A lysine near the end of a short helix stood out on this target, a ketopantoate reductase (PanE/ApbA) from Lactobacillales, or possibly one domain of it. Both chains of the starting antibody Fv met around that side chain.

The target sequence: MRTLSYTVLGSGAMGLRFGLLLKEHLKAQVDFIDTWQEQVDTIQKQGDVYQSRDGKNRHLVPIDIYLPENYSGKPDVLIIFDK

The starting Fv: VH: QVQLQQSGPELVRPGASVKISCKASGYTFADFPMNWVKQRPGQGLEWIGWIRASNDLIKYNEKFKGKATLTVDKSSSTAFMQLSSLTSEDSAVYFCATLLPEFTMYWGQGTTVTVSS VL: DIVMTQAAFSNPVTLGTSASISCRSSKSILNPQGEYELYWYLQRPGQSPQLLIYRASNRVSGVPDRFSGSGSGTDFALRISRVEAEDVGVYYCGQDLHSSTTFGTGTKLELK

Co-folded model of the target and the binder:
Amino acid sequence: MRTLSYTVLGSGAMGLRFGLLLKEHLKAQVDFIDTWQEQVDTIQKQGDVYQSRDGKNRHLVPIDIYLPENYSGKPDVLIIFDK
Amino acid sequence: QVQLQQSGPELVRPGASVKISCKASGYTFADFPMNWVKQRPGQGLEWIGWIRASNDLIKYNEKFKGKATLTVDKSSSTAFMQLSSLTSEDSAVYFCATLLPEFTMYWGQGTTVTVSS
Amino acid sequence: DIVMTQAAFSNPVTLGTSASISCRSSKSILNPQGEYELYWYLQRPGQSPQLLIYRASNRVSGVPDRFSGSGSGTDFALRISRVEAEDVGVYYCGQDLHSSTTFGTGTKLELK
Repeated sequence: MRTLSYTVLGSGAMGLRFGLLLKEHLKAQVDFIDTWQEQVDTIQKQGDVYQSRDGKNRHLVPIDIYLPENYSGKPDVLIIFDK
Repeated sequence: QVQLQQSGPELVRPGASVKISCKASGYTFADFPMNWVKQRPGQGLEWIGWIRASNDLIKYNEKFKGKATLTVDKSSSTAFMQLSSLTSEDSAVYFCATLLPEFTMYWGQGTTVTVSS
Repeated sequence: DIVMTQAAFSNPVTLGTSASISCRSSKSILNPQGEYELYWYLQRPGQSPQLLIYRASNRVSGVPDRFSGSGSGTDFALRISRVEAEDVGVYYCGQDLHSSTTFGTGTKLELK
């Protein structure tokens, strides 16, 4: 049985949190799509930073994020987050 | 034991090209960008670009477009940088470097390129 | 283009005293998540650079707690309390906004 692939529309806090849960806990293949150029640029290089509530536990999580015009994937599941 | 092992020193003629390598071990090579950094003798650091193999993304410093070409070989966990049309301004030490999840950054030992005329 | 400005030299310091190294960016380096993309590196003589501080004030694991980063806006500082001989070298700041990097010109820390 192959691992499901997911595409998450939106890289706000909710979108990133949900997609990271899929990636970390289900070991899923996750792509993100957002129209927000600066956010896409920021995340595309190093991913997102997980941070605990006290701010003391920080680590990078690699994230594949794209502008819509640069995405050509065919996911098993598409998830949409409102802005 | 994360390690970045770079290829050895290069002595090249003006107008030629050179390709230097950075072999990575101890981490998932494809998931993290490999950066390249130039340092001329007695001078500071200059970022050239990065390449990330998992999504085929490359970003260049505009100054180095046309000068540097970044590639990877995923099967050998090796990053490459080719420098073309070499001049004396390209004589420098070149580093590869990567930033990993706990914000630990690893650097290669540097590759000295000398362009002699 | 974002220019990172540092003085070429710090005042020579006595072992056990404090040092401060300044860095200024020509433009905002605040990312969309509200973090400053400001990094501090040390290059000891004959060695590759080493990352000390990420995103302005976060110390890399294994870096002694006598190193601290601070700043806001476009003005940033690295502070070294109780300087040790191993702290000698060139300190670079760097910015990493928009998935690209610009380094400052470096500040040399010397002992008296």

HC and LC mark the antibody's heavy and light chains, each numbered sequentially, and residues without a prefix belong to the target. All structures and binding changes here came from computer prediction, with nothing measured at the bench.

The lysine, Lys45, lay against HC Pro33, HC Trp50 and LC Ser99, with a salt bridge to LC Asp96 and a hydrogen bond to LC Thr101. Nearby, HC Arg52 paired with Asp64, while HC Phe103 covered Val49, Arg58, His59 and Leu60. This Fv was the first reference, the best design so far, on which each new design was built and judged.

Design 1 made the substitution HC P33I, which was predicted to leave the binder holding the target less tightly. The CDR-H1 proline had rested against Lys45. The isoleucine variant could not be placed reliably, so any reason is an inference, but proline's compact, rigid ring may suit that spot better than a branched chain.

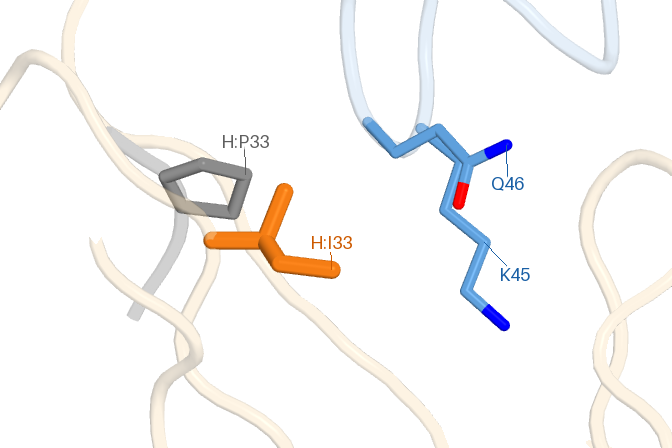
HC P33I beside Lys45 and Gln46, with the old side chain gray, the new one orange and target residues blue. Here and below, any dashes link polar atoms that lie close in one sampled model; the discussion ignores those that don't recur across predictions.

The short version for design 2, with HC S54E, L100F, P101R and F103M: much worse predicted binding. No trustworthy pose emerged. The substitutions removed the aromatic ring covering Val49 and Leu60, put an arginine near Arg58 and set an acid beside Asp64. Any of these could have hurt.

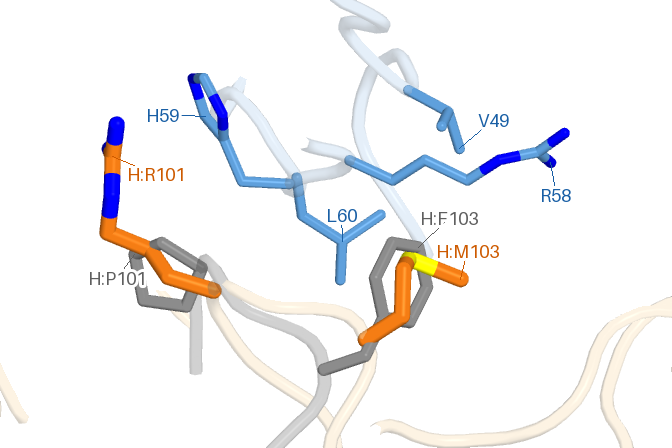
HC F103M and P101R with Val49, Arg58, His59 and Leu60.

In silico, design 3, combining HC N35L and N55T with LC N58K and S99R, lowered affinity sharply. Its binding mode was unresolved. HC Asn55 had hydrogen-bonded to Asp64, and the new LC lysine and arginine replaced residues near Arg58 and Lys45, respectively, so charge repulsion was one plausible cost.

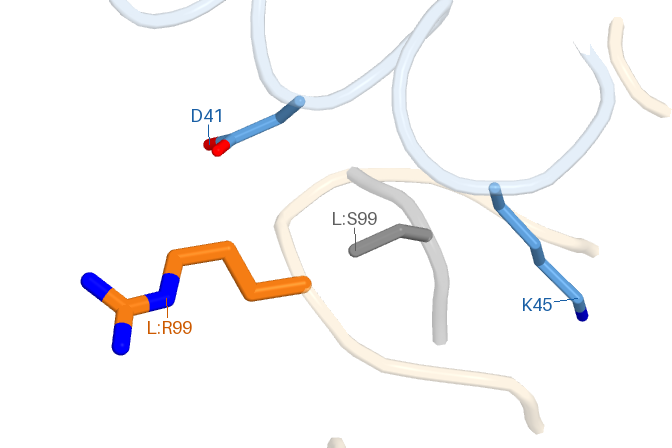
LC S99R near Asp41 and Lys45, with the variant laid onto the earlier pose.

Design 4 paired HC N55I with LC D96E and was predicted to bind more tightly. In CDR-H2, isoleucine traded the asparagine's hydrogen bond to Asp64 for broader contact with Gln44, Asp64 and Tyr66, while HC Ser54 took up hydrogen bonding to Asp64. In CDR-L3, the longer glutamate kept the salt bridge to Lys45. Hydrogen bonds also appeared from LC Tyr39 to Gln46 and from the LC Ser100 backbone to Lys45. Neither substitution could be credited alone, and both entered the new reference.

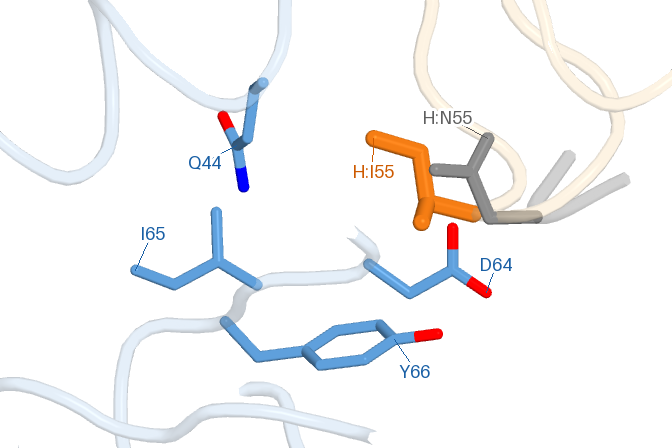
HC N55I among Gln44, Asp64, Ile65 and Tyr66.

For design 5, HC P101S plus LC E96I, the short version was worse modelled binding. The serine made a backbone hydrogen bond with Leu60, and the isoleucine lay against Lys45 and Gln46, bonding to the lysine through its backbone. But the salt bridge was gone, as was the LC Thr101 hydrogen bond to Lys45. A lysine this enclosed may need a countercharge.

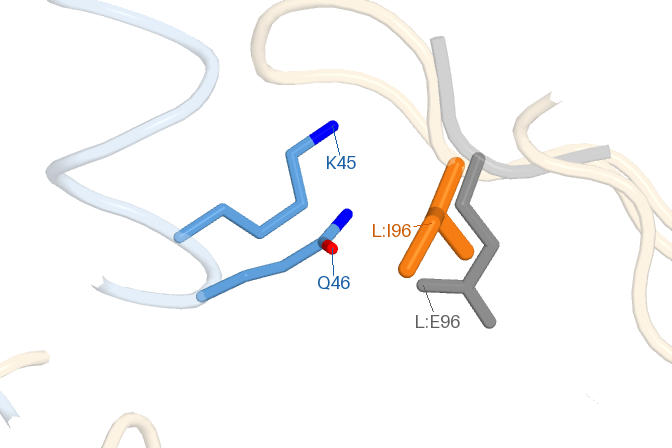
LC E96I beside Lys45 and Gln46.

Design 6 carried HC S54D and LC P32L, and its computed affinity fell steeply. No dependable pose was found. Aspartate put a negative charge where serine had bonded to Asp64, and leucine replaced a CDR-L1 proline nestled against Trp36 and Glu38. Repulsion or a reshaped loop could have been responsible.

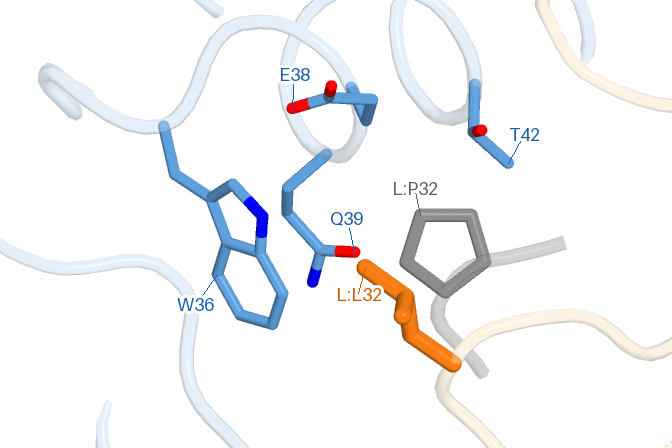
LC P32L with Trp36, Glu38, Gln39 and Thr42.

Design 7 combined HC I55L and L99I with LC P32M and S99Y, and was expected to hold the target far more loosely. The HC swaps changed only side-chain branching, though at contacts with Tyr66 and Leu60. The LC swaps added bulk beside Trp36 and removed a hydrogen bond to the Asp41 backbone. Without a credible pose, the cause stayed open.

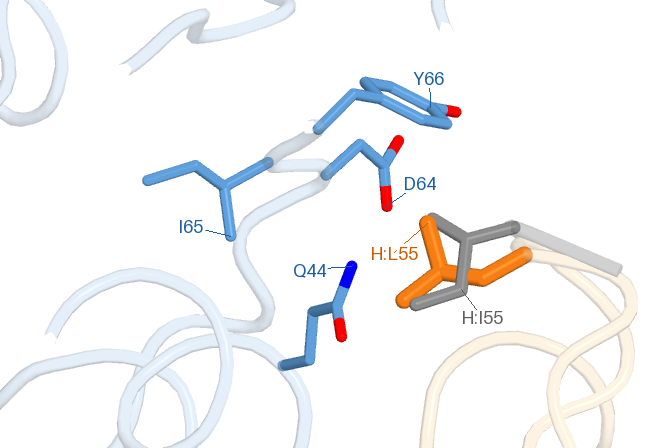
HC I55L next to Gln44, Asp64, Ile65 and Tyr66.

The short version for design 8, HC S54F alone: far worse predicted binding. The complex could not be modelled with confidence, but this time the loss belonged to one position. Phenylalanine cannot replace serine's hydrogen bond to Asp64, and its ring may have crowded the acid.

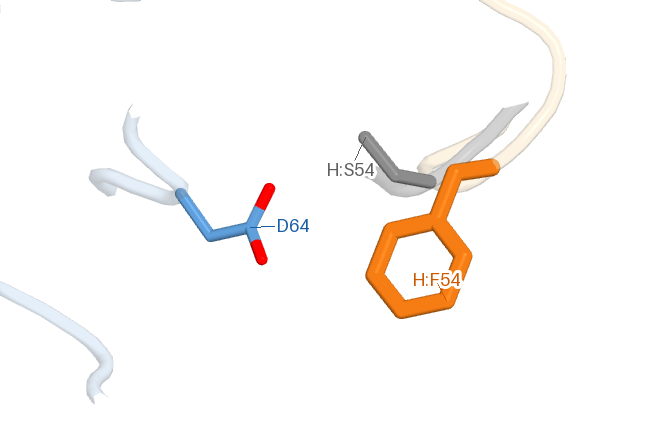
HC S54F beside Asp64.

Design 9, with HC N35F, R52T and L100I plus LC T101N, had a much lower computed affinity. Its pose was uncertain. HC Arg52 had formed a salt bridge with Asp64 and hydrogen bonds to the backbone of Gln44 and Ile63, work for which threonine lacks both reach and charge. It was a natural suspect, although HC N35F and LC T101N also altered the surroundings of Lys45.

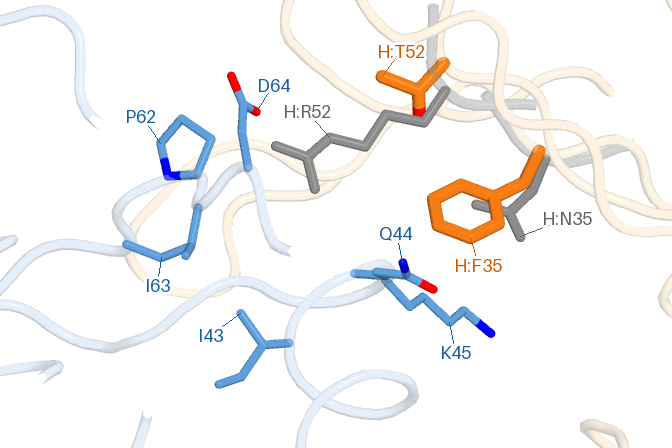
HC R52T and N35F near Gln44, Lys45, Ile63 and Asp64, with the variant laid onto the earlier pose.

Design 10 introduced LC N58Y, which was predicted to tighten binding. The CDR-L2 asparagine had made no lasting contact with the target. Tyrosine reached Arg58, lying against it and hydrogen-bonding to it, and LC Tyr54 gained a hydrogen bond to the same arginine. Tyrosine often suits arginine, offering a flat ring and a polar tip without competing charge. This design became the reference.

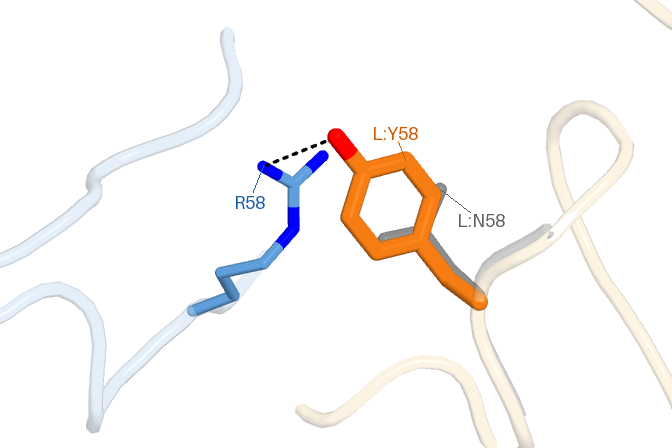
LC N58Y beside the target's Arg58.

Design 11 brought together HC F32L and E102Q with LC Q33R and S100N, and the short version was a predicted drop in affinity. The arginine gained a salt bridge with Asp48, but the leucine only grazed Pro62, where phenylalanine had sat firmly. LC position 100 lost its backbone bond to Lys45, and Gln46 lost its hydrogen bonds with LC Glu37, Tyr39 and Arg55. Those losses apparently outweighed the salt bridge and other new contacts.

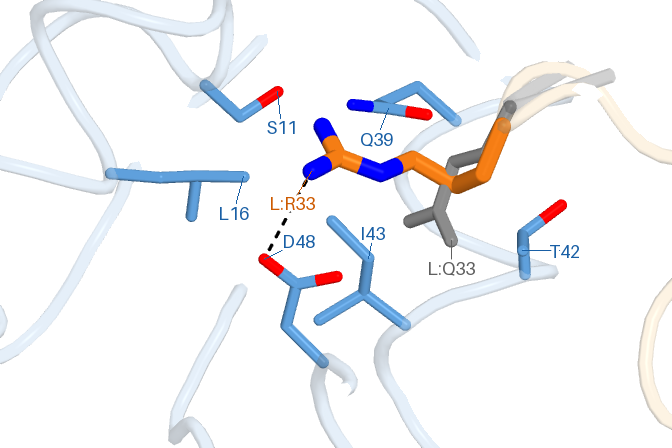
LC Q33R with Gln39, Thr42, Ile43 and Asp48.

Design 12, HC P101F with LC S99L, lowered the computed affinity. The phenylalanine only brushed Leu60, like the proline before it, while the leucine settled against Asp41 and LC Glu96 gained contact with Lys45. These contacts did not explain the decline.

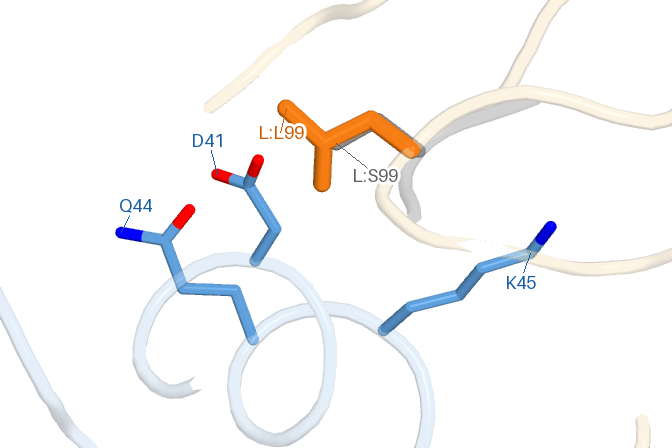
LC S99L near Asp41, Gln44 and Lys45.

Design 13 joined HC S54D to HC F103T and was expected to bind far less tightly. No reliable pose resulted. An acid again replaced the serine facing Asp64, and threonine was presumably too small to cover the patch around Val49 and Leu60. Their effects could not be separated.

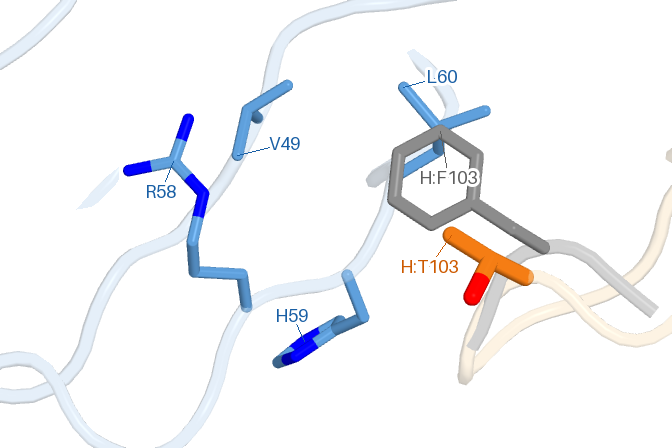
HC F103T with Val49, Arg58, His59 and Leu60.

The short version for design 14, LC E35I: worse predicted binding. The CDR-L1 glutamate had formed a salt bridge with Arg58, whereas isoleucine found no steady partner. With nothing else substituted, the lost charge pair was the simplest explanation.

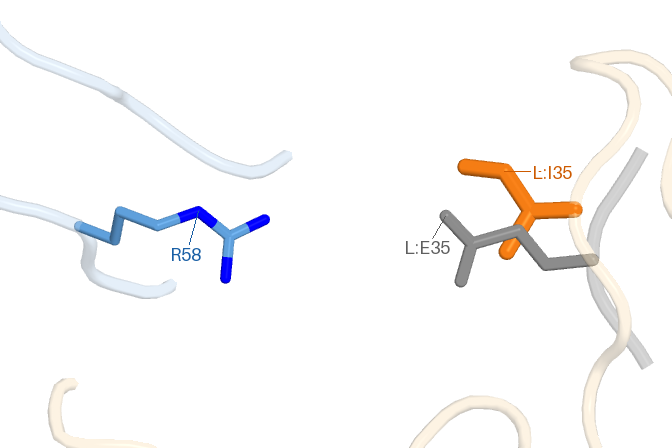
LC E35I near Arg58.

In silico, design 15, combining HC F32Y, L100I and P101F with LC H98G, raised affinity. The tyrosine kept an aromatic ring against Pro62, the isoleucine stayed marginal to Leu60, and HC Phe101 made a backbone-to-backbone hydrogen bond with Leu60. Glycine gave up the histidine's contact with Glu38, but its backbone bonded to Lys45, as did that of LC Glu96. Its flexibility may have helped CDR-L3 close around the lysine, even as the LC Thr101 bond to Lys45 and the LC Tyr54 bond to Arg58 lapsed.

HC L100I and P101F had each appeared in a design predicted to be weaker, a reminder that a group's result says little about its members. All four substitutions passed into the reference.

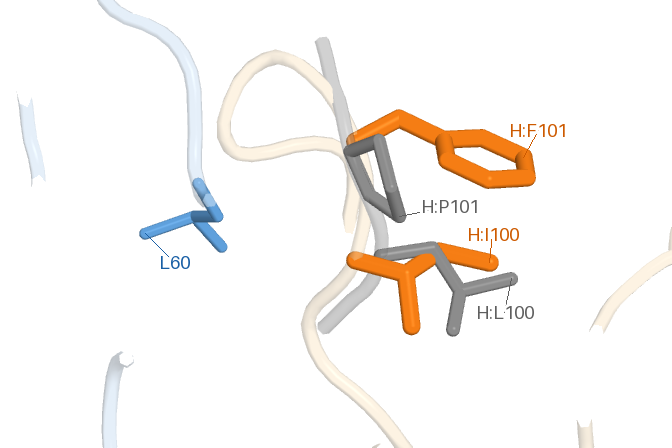
HC P101F and L100I beside Leu60.

Design 16 made HC S54N and LC E37L, Y54A and Y58P, greatly weakening the modelled binding. The asparagine scarcely reached Asp64, the leucine lost the glutamate's hydrogen bond to Gln46, and removing both tyrosines stripped their contacts from Arg58. A new salt bridge between HC Lys59 and Asp41 seemed poor compensation.

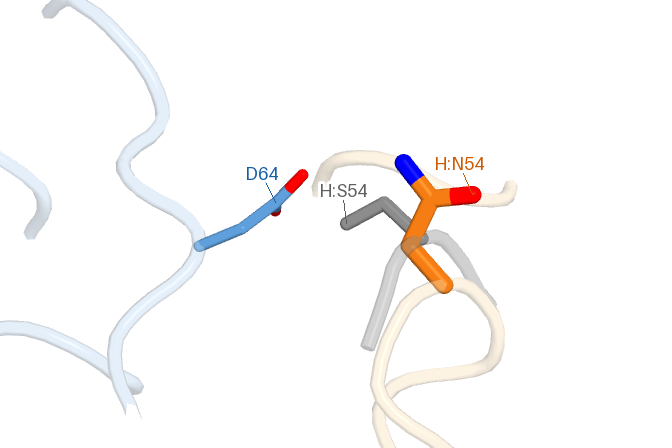
HC S54N beside Asp64.

For design 17, HC F103L, the short version was worse predicted binding. Leucine still met Val49, Arg58 and Leu60, and added His59. Yet Arg58 lost its salt bridge with LC Glu35 and its hydrogen bond with LC Tyr58. The CDR-H3 phenylalanine may therefore have helped hold the arginine where the light chain could engage it.

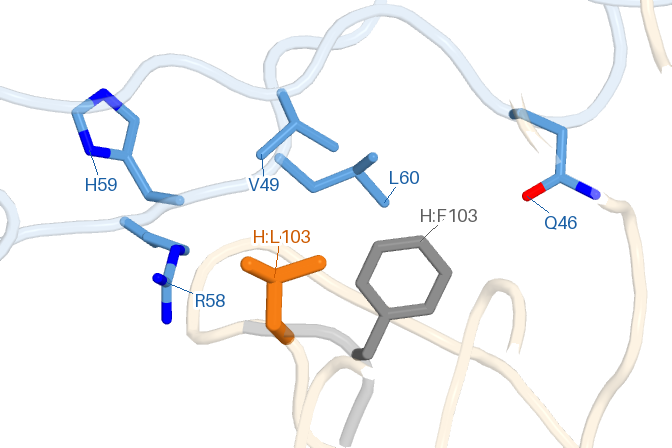
HC F103L with Gln46, Val49, Arg58, His59 and Leu60.

Design 18, with HC D31K and R52L plus LC Y54R and Y58M, cut computed affinity sharply. The binder shifted on the target. Neither new HC residue kept a steady contact, so the arginine's bonds to Gln44, Ile63 and Asp64 vanished, along with the HC Ser54 bond to Asp64. LC Arg54 found Gln46 and Asp48, and LC Met58 met Tyr50 and Leu60, but both had left Arg58. The new contacts apparently could not replace the old anchors.

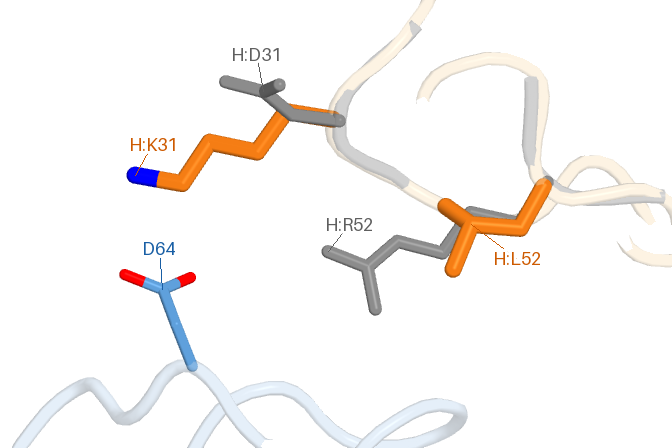
HC R52L and D31K near Asp64, with the old binder laid onto the new pose.

Design 15 was the best overall, carrying HC F32Y, N55I, L100I and P101F and LC N58Y, D96E and H98G. It was predicted to bind far better than the starting Fv, although its modelled interface was only moderately certain.

Its sequence: VH: QVQLQQSGPELVRPGASVKISCKASGYTFADYPMNWVKQRPGQGLEWIGWIRASIDLIKYNEKFKGKATLTVDKSSSTAFMQLSSLTSEDSAVYFCATLIFEFTMYWGQGTTVTVSS VL: DIVMTQAAFSNPVTLGTSASISCRSSKSILNPQGEYELYWYLQRPGQSPQLLIYRASYRVSGVPDRFSGSGSGTDFALRISRVEAEDVGVYYCGQELGSSTTFGTGTKLELK

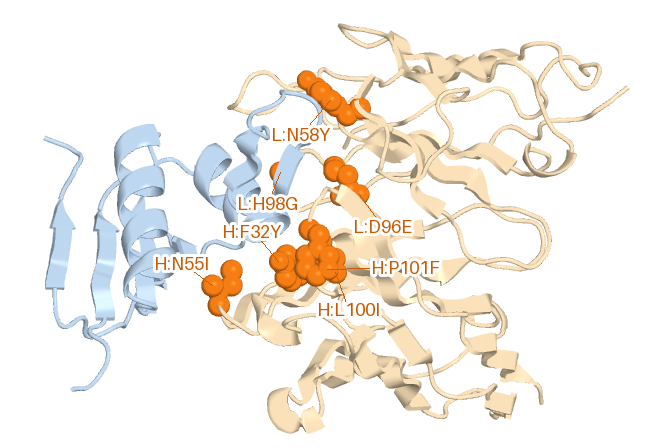
The whole final complex, with the target pale blue, the binder pale orange and side chains that differ from the start as orange spheres.

The predictions favored a binder that enclosed Lys45 with HC Pro33 and Trp50, an acid at LC 96 and hydrogen bonds from the CDR-L3 backbone. At Asp64 they favored arginine at HC 52 and a small hydroxyl at HC 54, with HC Ile55 reaching toward Tyr66. Arg58 was best served by LC Glu35 and Tyr58, with phenylalanine at HC 103 covering the adjoining Val49 and Leu60. The favored design also kept an aromatic ring on Pro62, LC Pro32 against Trp36 and polar partners around Gln46, though those preferences rested on grouped substitutions.

They argued against bulk or negative charge at HC 54, nonpolar replacements for the acids facing Lys45 and Arg58, and smaller side chains at HC 103. New salt bridges to Asp41 or Asp48 never made up for disturbing the established contacts.